A minibinder against Liberibacter phosphoserine phosphatase

The starting design was a 74-residue minibinder that set its three strands against phosphoserine phosphatase from Liberibacter. All structures and outcomes here were computed, so each verdict reflects a predicted interface and no measured affinity.

Target sequence: MALIATLITHRSNSILNNSLVKQIMQTVNSSMFYWLADSISCEIILPPHGTIDHYKQKILSIIADKPIDLVIHQHENRRKILLIADMDSTMIEQECIDELADTIGIKEQVSRLTSRAMNGEMPFQDSLRERVSLLKGISTKIIYSLIEKRITYTPGGYELVNTMKKNGAFTLLVSGGFTIFAHVIAQHLGFNHYYANNLIEKNEILTGEVLEPILDRESKSKILLETTKNLQINPEDAIAVGDGTNDLDMIKLAGYGVAFHAKPTLAEQAKIRIDHSDLESLLYIQGYKQHEIVKYT

Starting design: MSEEEVERFIRRVRRFFRRRGIHVAKMQLRNGDTLRLWFVDEESVKLLLKVTIDLKTGEFIDLSPEDRKILEKI

This is the structural model for those sequences.
């Protein structure tokens, strides 16, 4: 089957036009393209005799200095039945624990514990337990107020979740953060289910304890594998998205593993990089057209 | 079933099960020749039922008579 080059630019610019598309088509010797969304995203049908790397090199010679994302993939099985998405810095624009730590004046303490775990000075689980212990005595009302006042949703996220659901996908939000955040965010965006760490509370006050077992980097890939097994589908039938190294195993397992505005260490290893456009790009990668997209109102 | 009748069926079953916390996922297979539905409990993330429809004939594939009757009543 034919290979497809999907080109995506941010909805706010007009760099992707007919002239540029025709230039790319000439370079790859293609005779056919069509718009998924006018001036935002198009598909170029690639001749069958080249490889993905061959076409990628040719197209990048034209677009590498332009704010255009490129994905080259097979024409078949583009629409995924499972979405697995990271929360912090992916579906929302913030890191929830950082916003909470800042709000209650413990940002430096939390940052030091995070750095120690990242530097290998303590196990991730111990770092998480100590960070959570600093939250002892905090009212859950502060957290709900923080979500309302300080959390912003990444553009295209609502459209991604609800368009995929309308078209038959099952949608999961997976987070190394906390269920008190993930519950509200998943409900707002319309996710079918979420996984996160549970902060123990008593009378709406955090106890400083987290429910075991703790979700870690390996947990996201395990959730993907268990979910695909439970649904009797393959990881190839999933699209996964994240921004950080804790998403790498999940991203590598999914059929479409997407590094979204990601840290270099993830972006360099991901099959699909989105560096310029928003989360609607994941719909265009799957072949959804603009008129099929469920809009936030 | 025609293409239109299949779409109406899917909308009906999705509405019925959504009220009960069950998501009905779907995917077309074999270059559009078959349609598969997954009935997934949202709370447990467990598969309750998998149904396959031959889009050329409109017939269910590998569905028990009991499950067929249940779906047709909806």
């Amino acid at each position: 089957m034919a290979l497809i080059a999907t080109l995506i630019t941010h909805r706010s610019n007009s760099i992707l036009n007919n002239s540029l598309v025709k230039q790319i088509m000439q370079t790859v010797n293609s005779s056919m393209f069509y718009w998924l969304a006018d001036s935002i995203s198009c598909e170029i049908i690639l001749p069958p005799h080249g490889t993905i790397d061959h076409y990628k090199q040719k197209i990048l010679s034209i677009i590498a200095d332009k704010p255009i994302d490129l994905v080259i993939h097979q024409h078949e099985n583009r629409r995924k039945i499972l979405l697995i998405a990271d929360m912090d810095s992916t579906m929302i624009e913030q890191e929830c624990i950082d916003e909470l730590a800042d709000t209650i004046g413990i940002k430096e303490q939390v940052s030091r514990l995070t750095s120690r775990a990242m530097n290998g000075e303590m196990p991730f689980q111990d770092s998480l337990r100590e960070r959570v212990s600093l939250l002892k005595g905090i009212s859950t009302k502060i957290i709900y107020s923080l979500i309302e006042k300080r959390i912003t949703y990444t553009p295209g996220g609502y459209e991604l979740v609800n368009t995929m659901k309308k078209n038959g996908a099952f949608t999961l939000l997976v987070s190394g953060g906390f269920t008190i955040f993930a519950h509200v965010i998943a409900q707002h965006l319309g996710f079918n289910h979420y996984y996160a760490n549970n902060l123990i509370e008593k009378n709406e006050i955090l106890t400083g304890e987290v429910l075991e077992p703790i979700l870690d980097r390996e947990s996201k890939s395990k959730i993907l594998l268990e979910t695909t097994k439970n649904l009797q589908i393959n990881p190839e039938d999933a699209i996964a998205v994240g921004d950080g190294t804790n998403d790498l195993d999940m991203i590598k397992l999914a059929g479409y593993g997407v590094a979204f505005h990601a840290k270099p260490t993830l972006a360099e290893q991901a099959k699909i990089r989105i560096d310029h456009s928003d989360l609607e790009s994941l719909l265009y990668i799957q072949g959804y057209k603009q008129h099929e997209i469920v809009k936030y109102t | 079933m025609s293409e239109e009748e299949v779409e109406r069926f899917i909308r009906r079953v999705r509405r019925f099960f959504r009220r009960r916390g069950i998501h009905v996922a779907k995917m077309q297979l074999r270059n559009g020749d078959t349609l598969r539905l997954w009935f997934v409990d949202e709370e447990s993330v467990k598969l309750l039922l998998k149904v396959t429809i031959d889009l050329k004939t409109g017939e269910f594939i590998d569905l028990s008579p009991e499950d067929r009757k249940i779906l047709e009543k909806i």

On the binder's first strand, A25 and M27 lay against target I81, while K26 touched target N167 and paired backbones with G168. On the second, W38 sat against target I81 and I233 and hydrogen-bonded to the L231 backbone, and V40 met target F170 and L231. On the third, V45 rested on target F170 and H193, L47 met target L231 and Q232, and K50 hydrogen-bonded to that same Q232. Binder loop residues H23 and E42 hydrogen-bonded to target N192, and R14, in the first helix, to the target backbone at K165 and K166.

Trial 1 tested Q28->K on the first strand. With it introduced, the predicted affinity rose sharply. Neither the glutamine nor the lysine kept a steady contact with the target, so the contacts did not explain the gain. This variant became the working design.

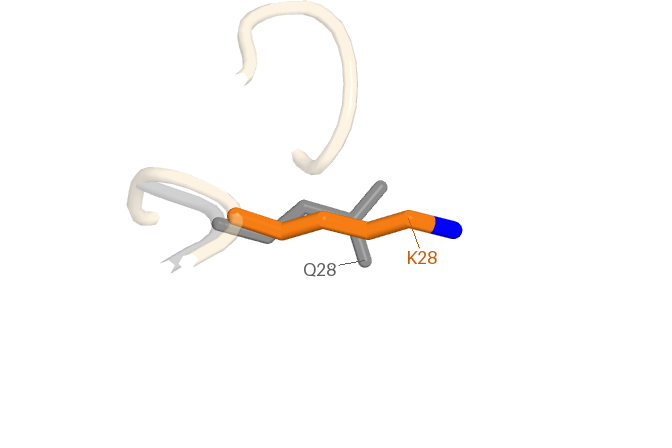
Binder mutation Q28->K, with the old side chain gray and the new one orange; target residues, blue in the close-ups, were too distant to draw here. The close-ups each come from a single predicted structure, whose polar contacts are dashed; a bond that most other predictions lack is treated as absent in the text.

Trial 2 combined H23->R and V40->I. On this prediction, the pair would make binding much weaker. Loop residue H23 had nestled against target K165, A169, F170 and N192, hydrogen-bonding to N192 and the A169 backbone, while binder V40 had covered target F170 and L231. The variant could not be placed reliably. Both replacements were larger and may have fitted poorly near F170, but their effects could not be separated. Neither was kept.

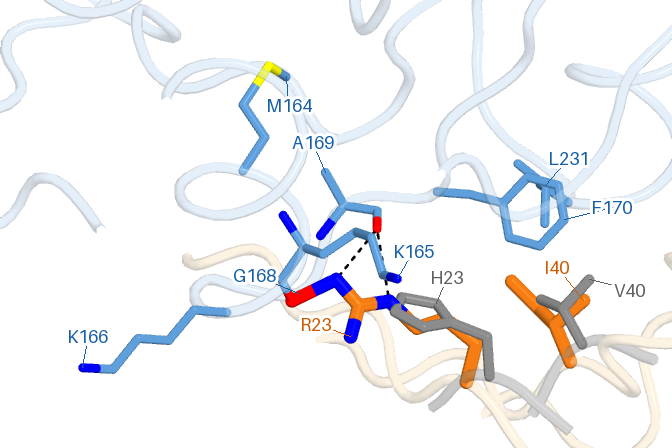
Binder mutations H23->R and V40->I, with target residues including K165, A169, F170 and L231.

Trial 3 introduced A25->D, K26->E and K50->E. Relative to the working design, they made the modelled interaction far weaker. The original residues had contacted target I81, N167 and G168, and Q232, respectively, and no dependable pose emerged for their replacements. A carboxylate beside nonpolar I81 may have been costly to strip of water, though the two charge reversals could also have mattered. The set was dropped.

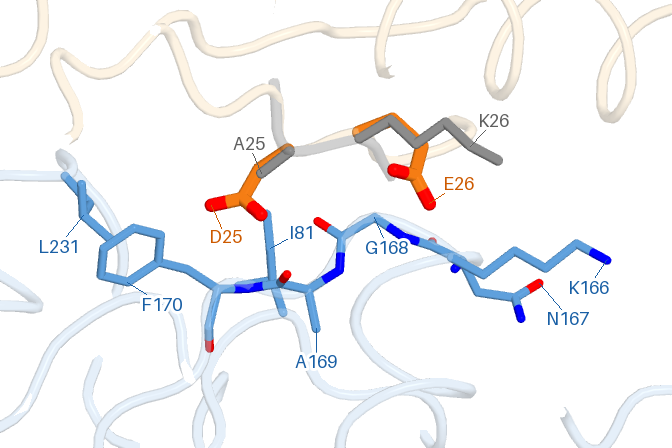
Binder mutations K26->E and A25->D laid onto the earlier design's pose, with target residues including I81, N167, G168 and F170.

Trial 4 made A25->V and R30->H on the first strand. Given these, the variant was expected to fall far short of the working design in binding. Valine kept the contact with target I81 and also reached G168 and F170. Binder R30 had only grazed target E76 and N77, and histidine found no lasting partner. Elsewhere, binder R14 lost its hydrogen bond to the target K165 backbone. The larger valine may have nudged the binder out of position, but it was not tested alone. The working design stood.

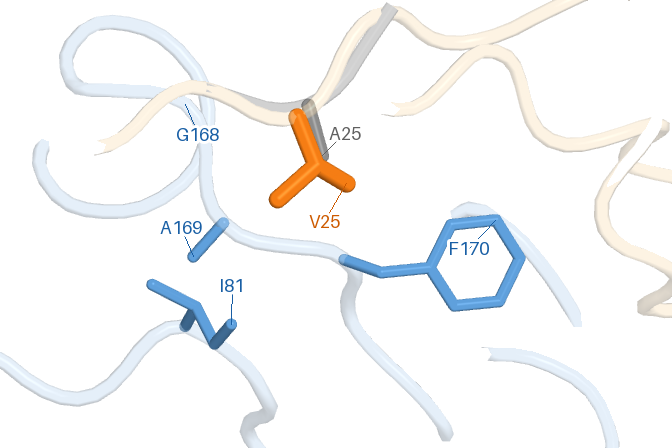
Binder mutation A25->V beside target I81, G168, A169 and F170.

Trial 5, L47->F on the third strand, was a large loss for predicted binding. Leucine had lain against target L231 and Q232, whereas the phenylalanine variant had no trustworthy placement. Both side chains are hydrophobic, which suggested that shape mattered here and that a rigid ring fitted this arrangement poorly. Leucine was retained.

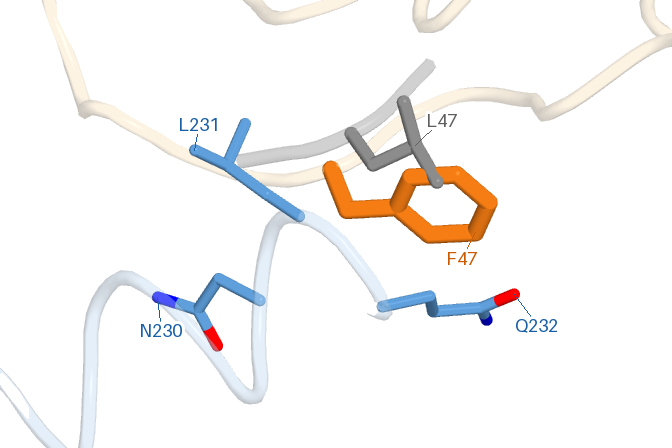
Binder mutation L47->F beside target N230, L231 and Q232.

Trial 6 paired A25->D with V40->I. With both introduced, the computed affinity fell steeply. The alanine had faced target I81 and the valine target F170 and L231, all nonpolar partners. The new pose was too uncertain to read. Buried charge at binder position 25 or extra bulk at 40 could have been responsible, but neither mutation had been isolated. Both were discarded.

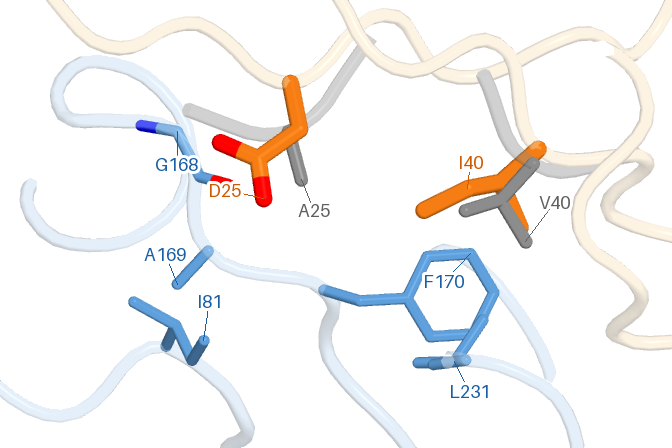
Binder mutations A25->D and V40->I, with target I81, G168, A169, F170 and L231.

Trial 7 tested R14->N and L47->Y. By this prediction, they would weaken binding greatly. The shorter asparagine gave up the arginine's hydrogen bonds to the target backbone at K165 and K166. Tyrosine still lay on target L231 and Q232, and it added a hydrogen bond to Q232 and a backbone pairing with N230. Binder K46 also came against target N230, while binder K26 left target N167. Gains on one side of the interface apparently failed to offset losses on the other, and the pair was not kept.

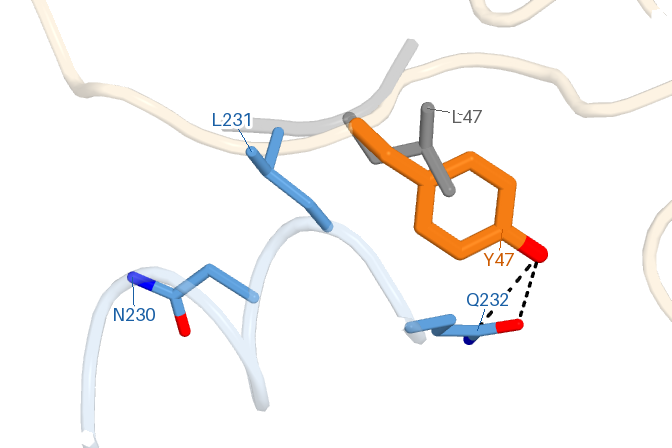
Binder mutation L47->Y beside target N230, L231 and Q232.

Trial 8 made L47->I alone. Compared with the working design, it left the predicted interaction much weaker. In place of leucine's contacts with target L231 and Q232, there was no reliable bound arrangement to inspect. Isoleucine has the same size but branches nearer the backbone, so the result suggested a sensitivity to shape, at least in this version of the binder. The working design was unchanged.

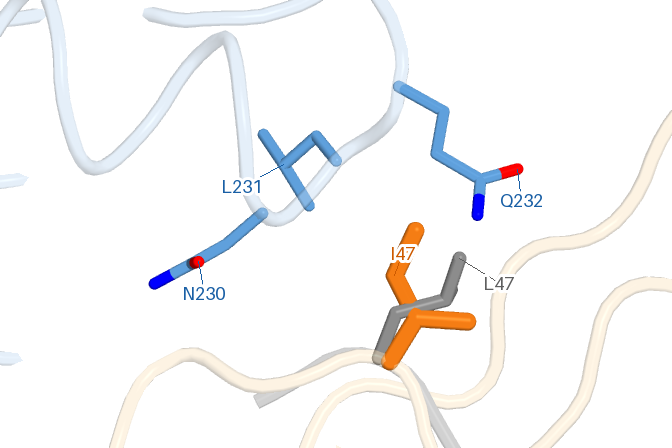
Binder mutation L47->I beside target N230, L231 and Q232.

Trial 9 combined H23->M and K26->R. The variant was expected to trail the working design badly in binding, and its position on the target was unresolved. A methionine side chain could not reproduce the histidine's hydrogen bonds to target A169 and N192, whereas arginine could in principle preserve the lysine's backbone pairing with target G168. That made the histidine's loss a plausible but unproven cause. Neither mutation was carried forward.

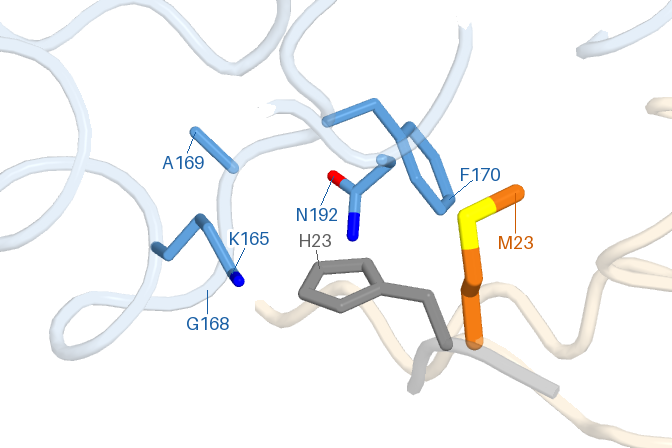
Binder mutation H23->M, with target K165, G168, A169, F170 and N192.

Trial 10, V45->Q on the third strand, was a heavy loss for modelled binding. Valine had rested against the rings of target F170 and H193, and the glutamine variant settled into no convincing pose. A compact, nonpolar, strand-favoring residue probably suited that surface better than a flexible amide. Valine stayed.

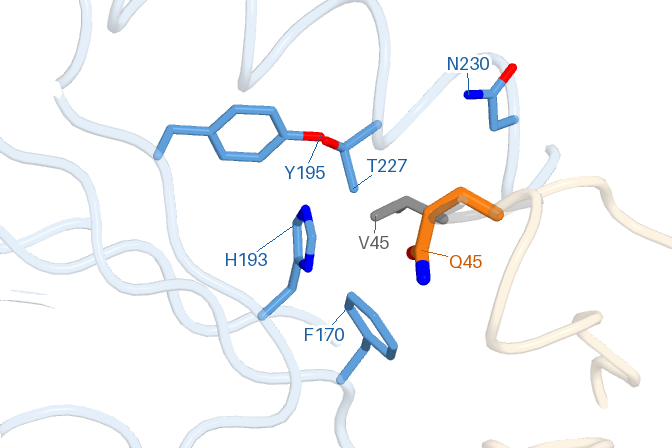
Binder mutation V45->Q, with target F170, H193, Y195, T227 and N230.

Trial 11 brought W38->R to the second strand and K46->D to the third. With these in place, the predicted affinity rose. Arginine kept the tryptophan's contact with target I233 and its hydrogen bond to the L231 backbone, left I81, and added a bond to the Q232 backbone. Such bonds suit a guanidinium group, which can donate to neighboring carbonyls. Binder D46 just brushed target N230, where lysine had made no steady contact.

The pose also shifted. Binder A25 and M27 gained contact with target F170, and M27 with target L231, while binder R14 and H23 lost their hydrogen bonds to the target backbone. Better hydrophobic packing may have outweighed those losses, although neither mutation could be credited alone. Both entered the working design.

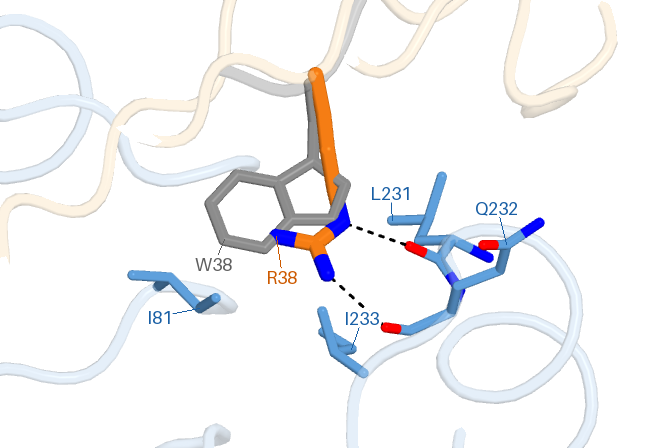
Binder mutation W38->R, with target I81, L231, Q232 and I233.

Trial 12 introduced K26->A, L29->Q and L47->I. On this prediction, they would make binding stronger. Binder position 26 only skimmed the target around G168 before and after, and glutamine at 29 touched target I81 as leucine had. Isoleucine at 47 preserved the contacts with target L231 and Q232, and binder K28 newly leaned on target G168. These small differences did not single out a cause. L47->I had been very damaging in trial 8, so the shifted pose or the accompanying mutations presumably accommodated it. All three were carried forward.

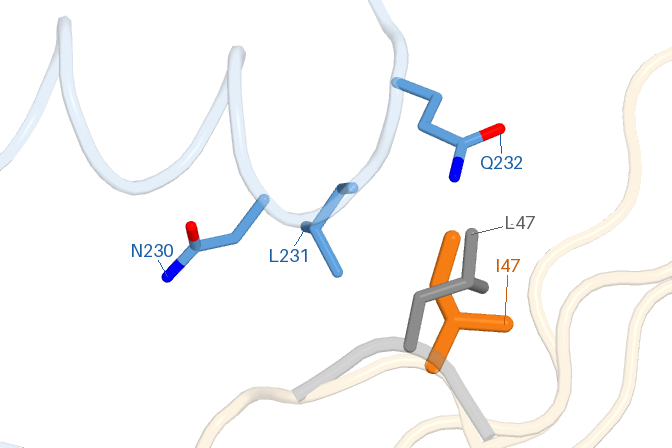
Binder mutation L47->I, with target N230, L231 and Q232.

Trial 13 tested A25->T, K28->L and E42->V. Relative to the working design, they made the computed interaction neither clearly stronger nor weaker. Threonine stayed against target F170, and leucine kept both the packing and the backbone pairing with target G168. Valine lost the glutamate's hydrogen bond to target N192 but still touched it, and its backbone still bonded to target H193. Reliance on main-chain bonds may have explained the tolerance. The set was not adopted.

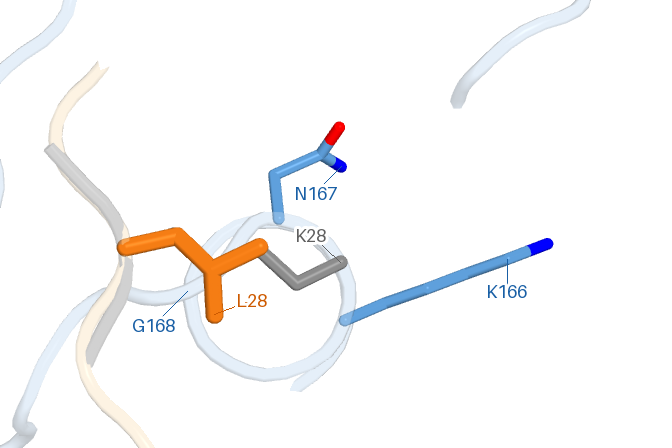
Binder mutation K28->L beside target K166, N167 and G168.

Trial 14 paired E42->N with K50->L. Given these, the variant was expected to roughly equal the working design in binding. Asparagine reproduced the glutamate's contacts with target N192 and H193, suggesting that the charge was dispensable. Leucine lost the lysine's hydrogen bond to target Q232 and made only glancing contact there. The working design was left as it was.

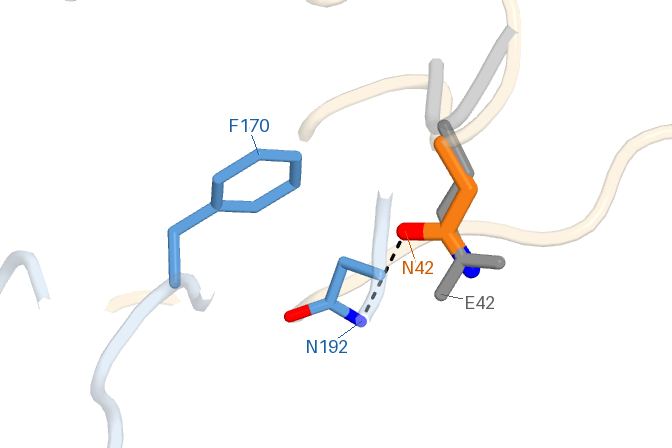
Binder mutation E42->N beside target F170 and N192.

The best design overall came from trial 12 and carried K26->A, Q28->K, L29->Q, W38->R, K46->D and L47->I. It was predicted to bind far better than the start, with a confidently modelled interface.

Final design: MSEEEVERFIRRVRRFFRRRGIHVAAMKQRNGDTLRLRFVDEESVDILLKVTIDLKTGEFIDLSPEDRKILEKI

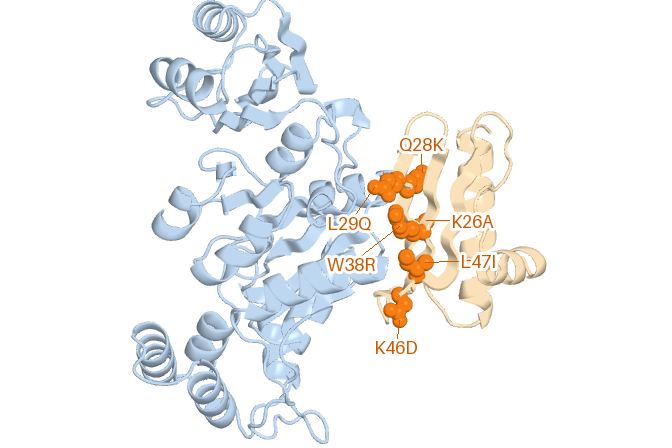
The whole final complex, with the target pale blue, the binder pale orange and the side chains that differ from the start as orange spheres.

The predictions favored a nonpolar strand face over target I81, F170 and L231, built from a small residue at binder position 25, methionine at 27, valines at 40 and 45, and a branched aliphatic residue at 47, where isoleucine was accepted only alongside other changes. Around it, they favored hydrogen bonds from binder R38 to the target backbone at L231 and Q232, and from the binder backbone at 28 and 42 to target G168 and H193. Lysine at 28 was strongly preferred to the original glutamine for reasons unseen, although binder positions 28, 42 and 50 later tolerated other side chains. The predictions argued against glutamine at 45 and phenylalanine at 47. Less certainly, because the mutations came in groups, they also disfavored aspartate or valine at 25, isoleucine at 40, tyrosine at 47, and replacing binder R14 or H23 while those residues still held the target's backbone.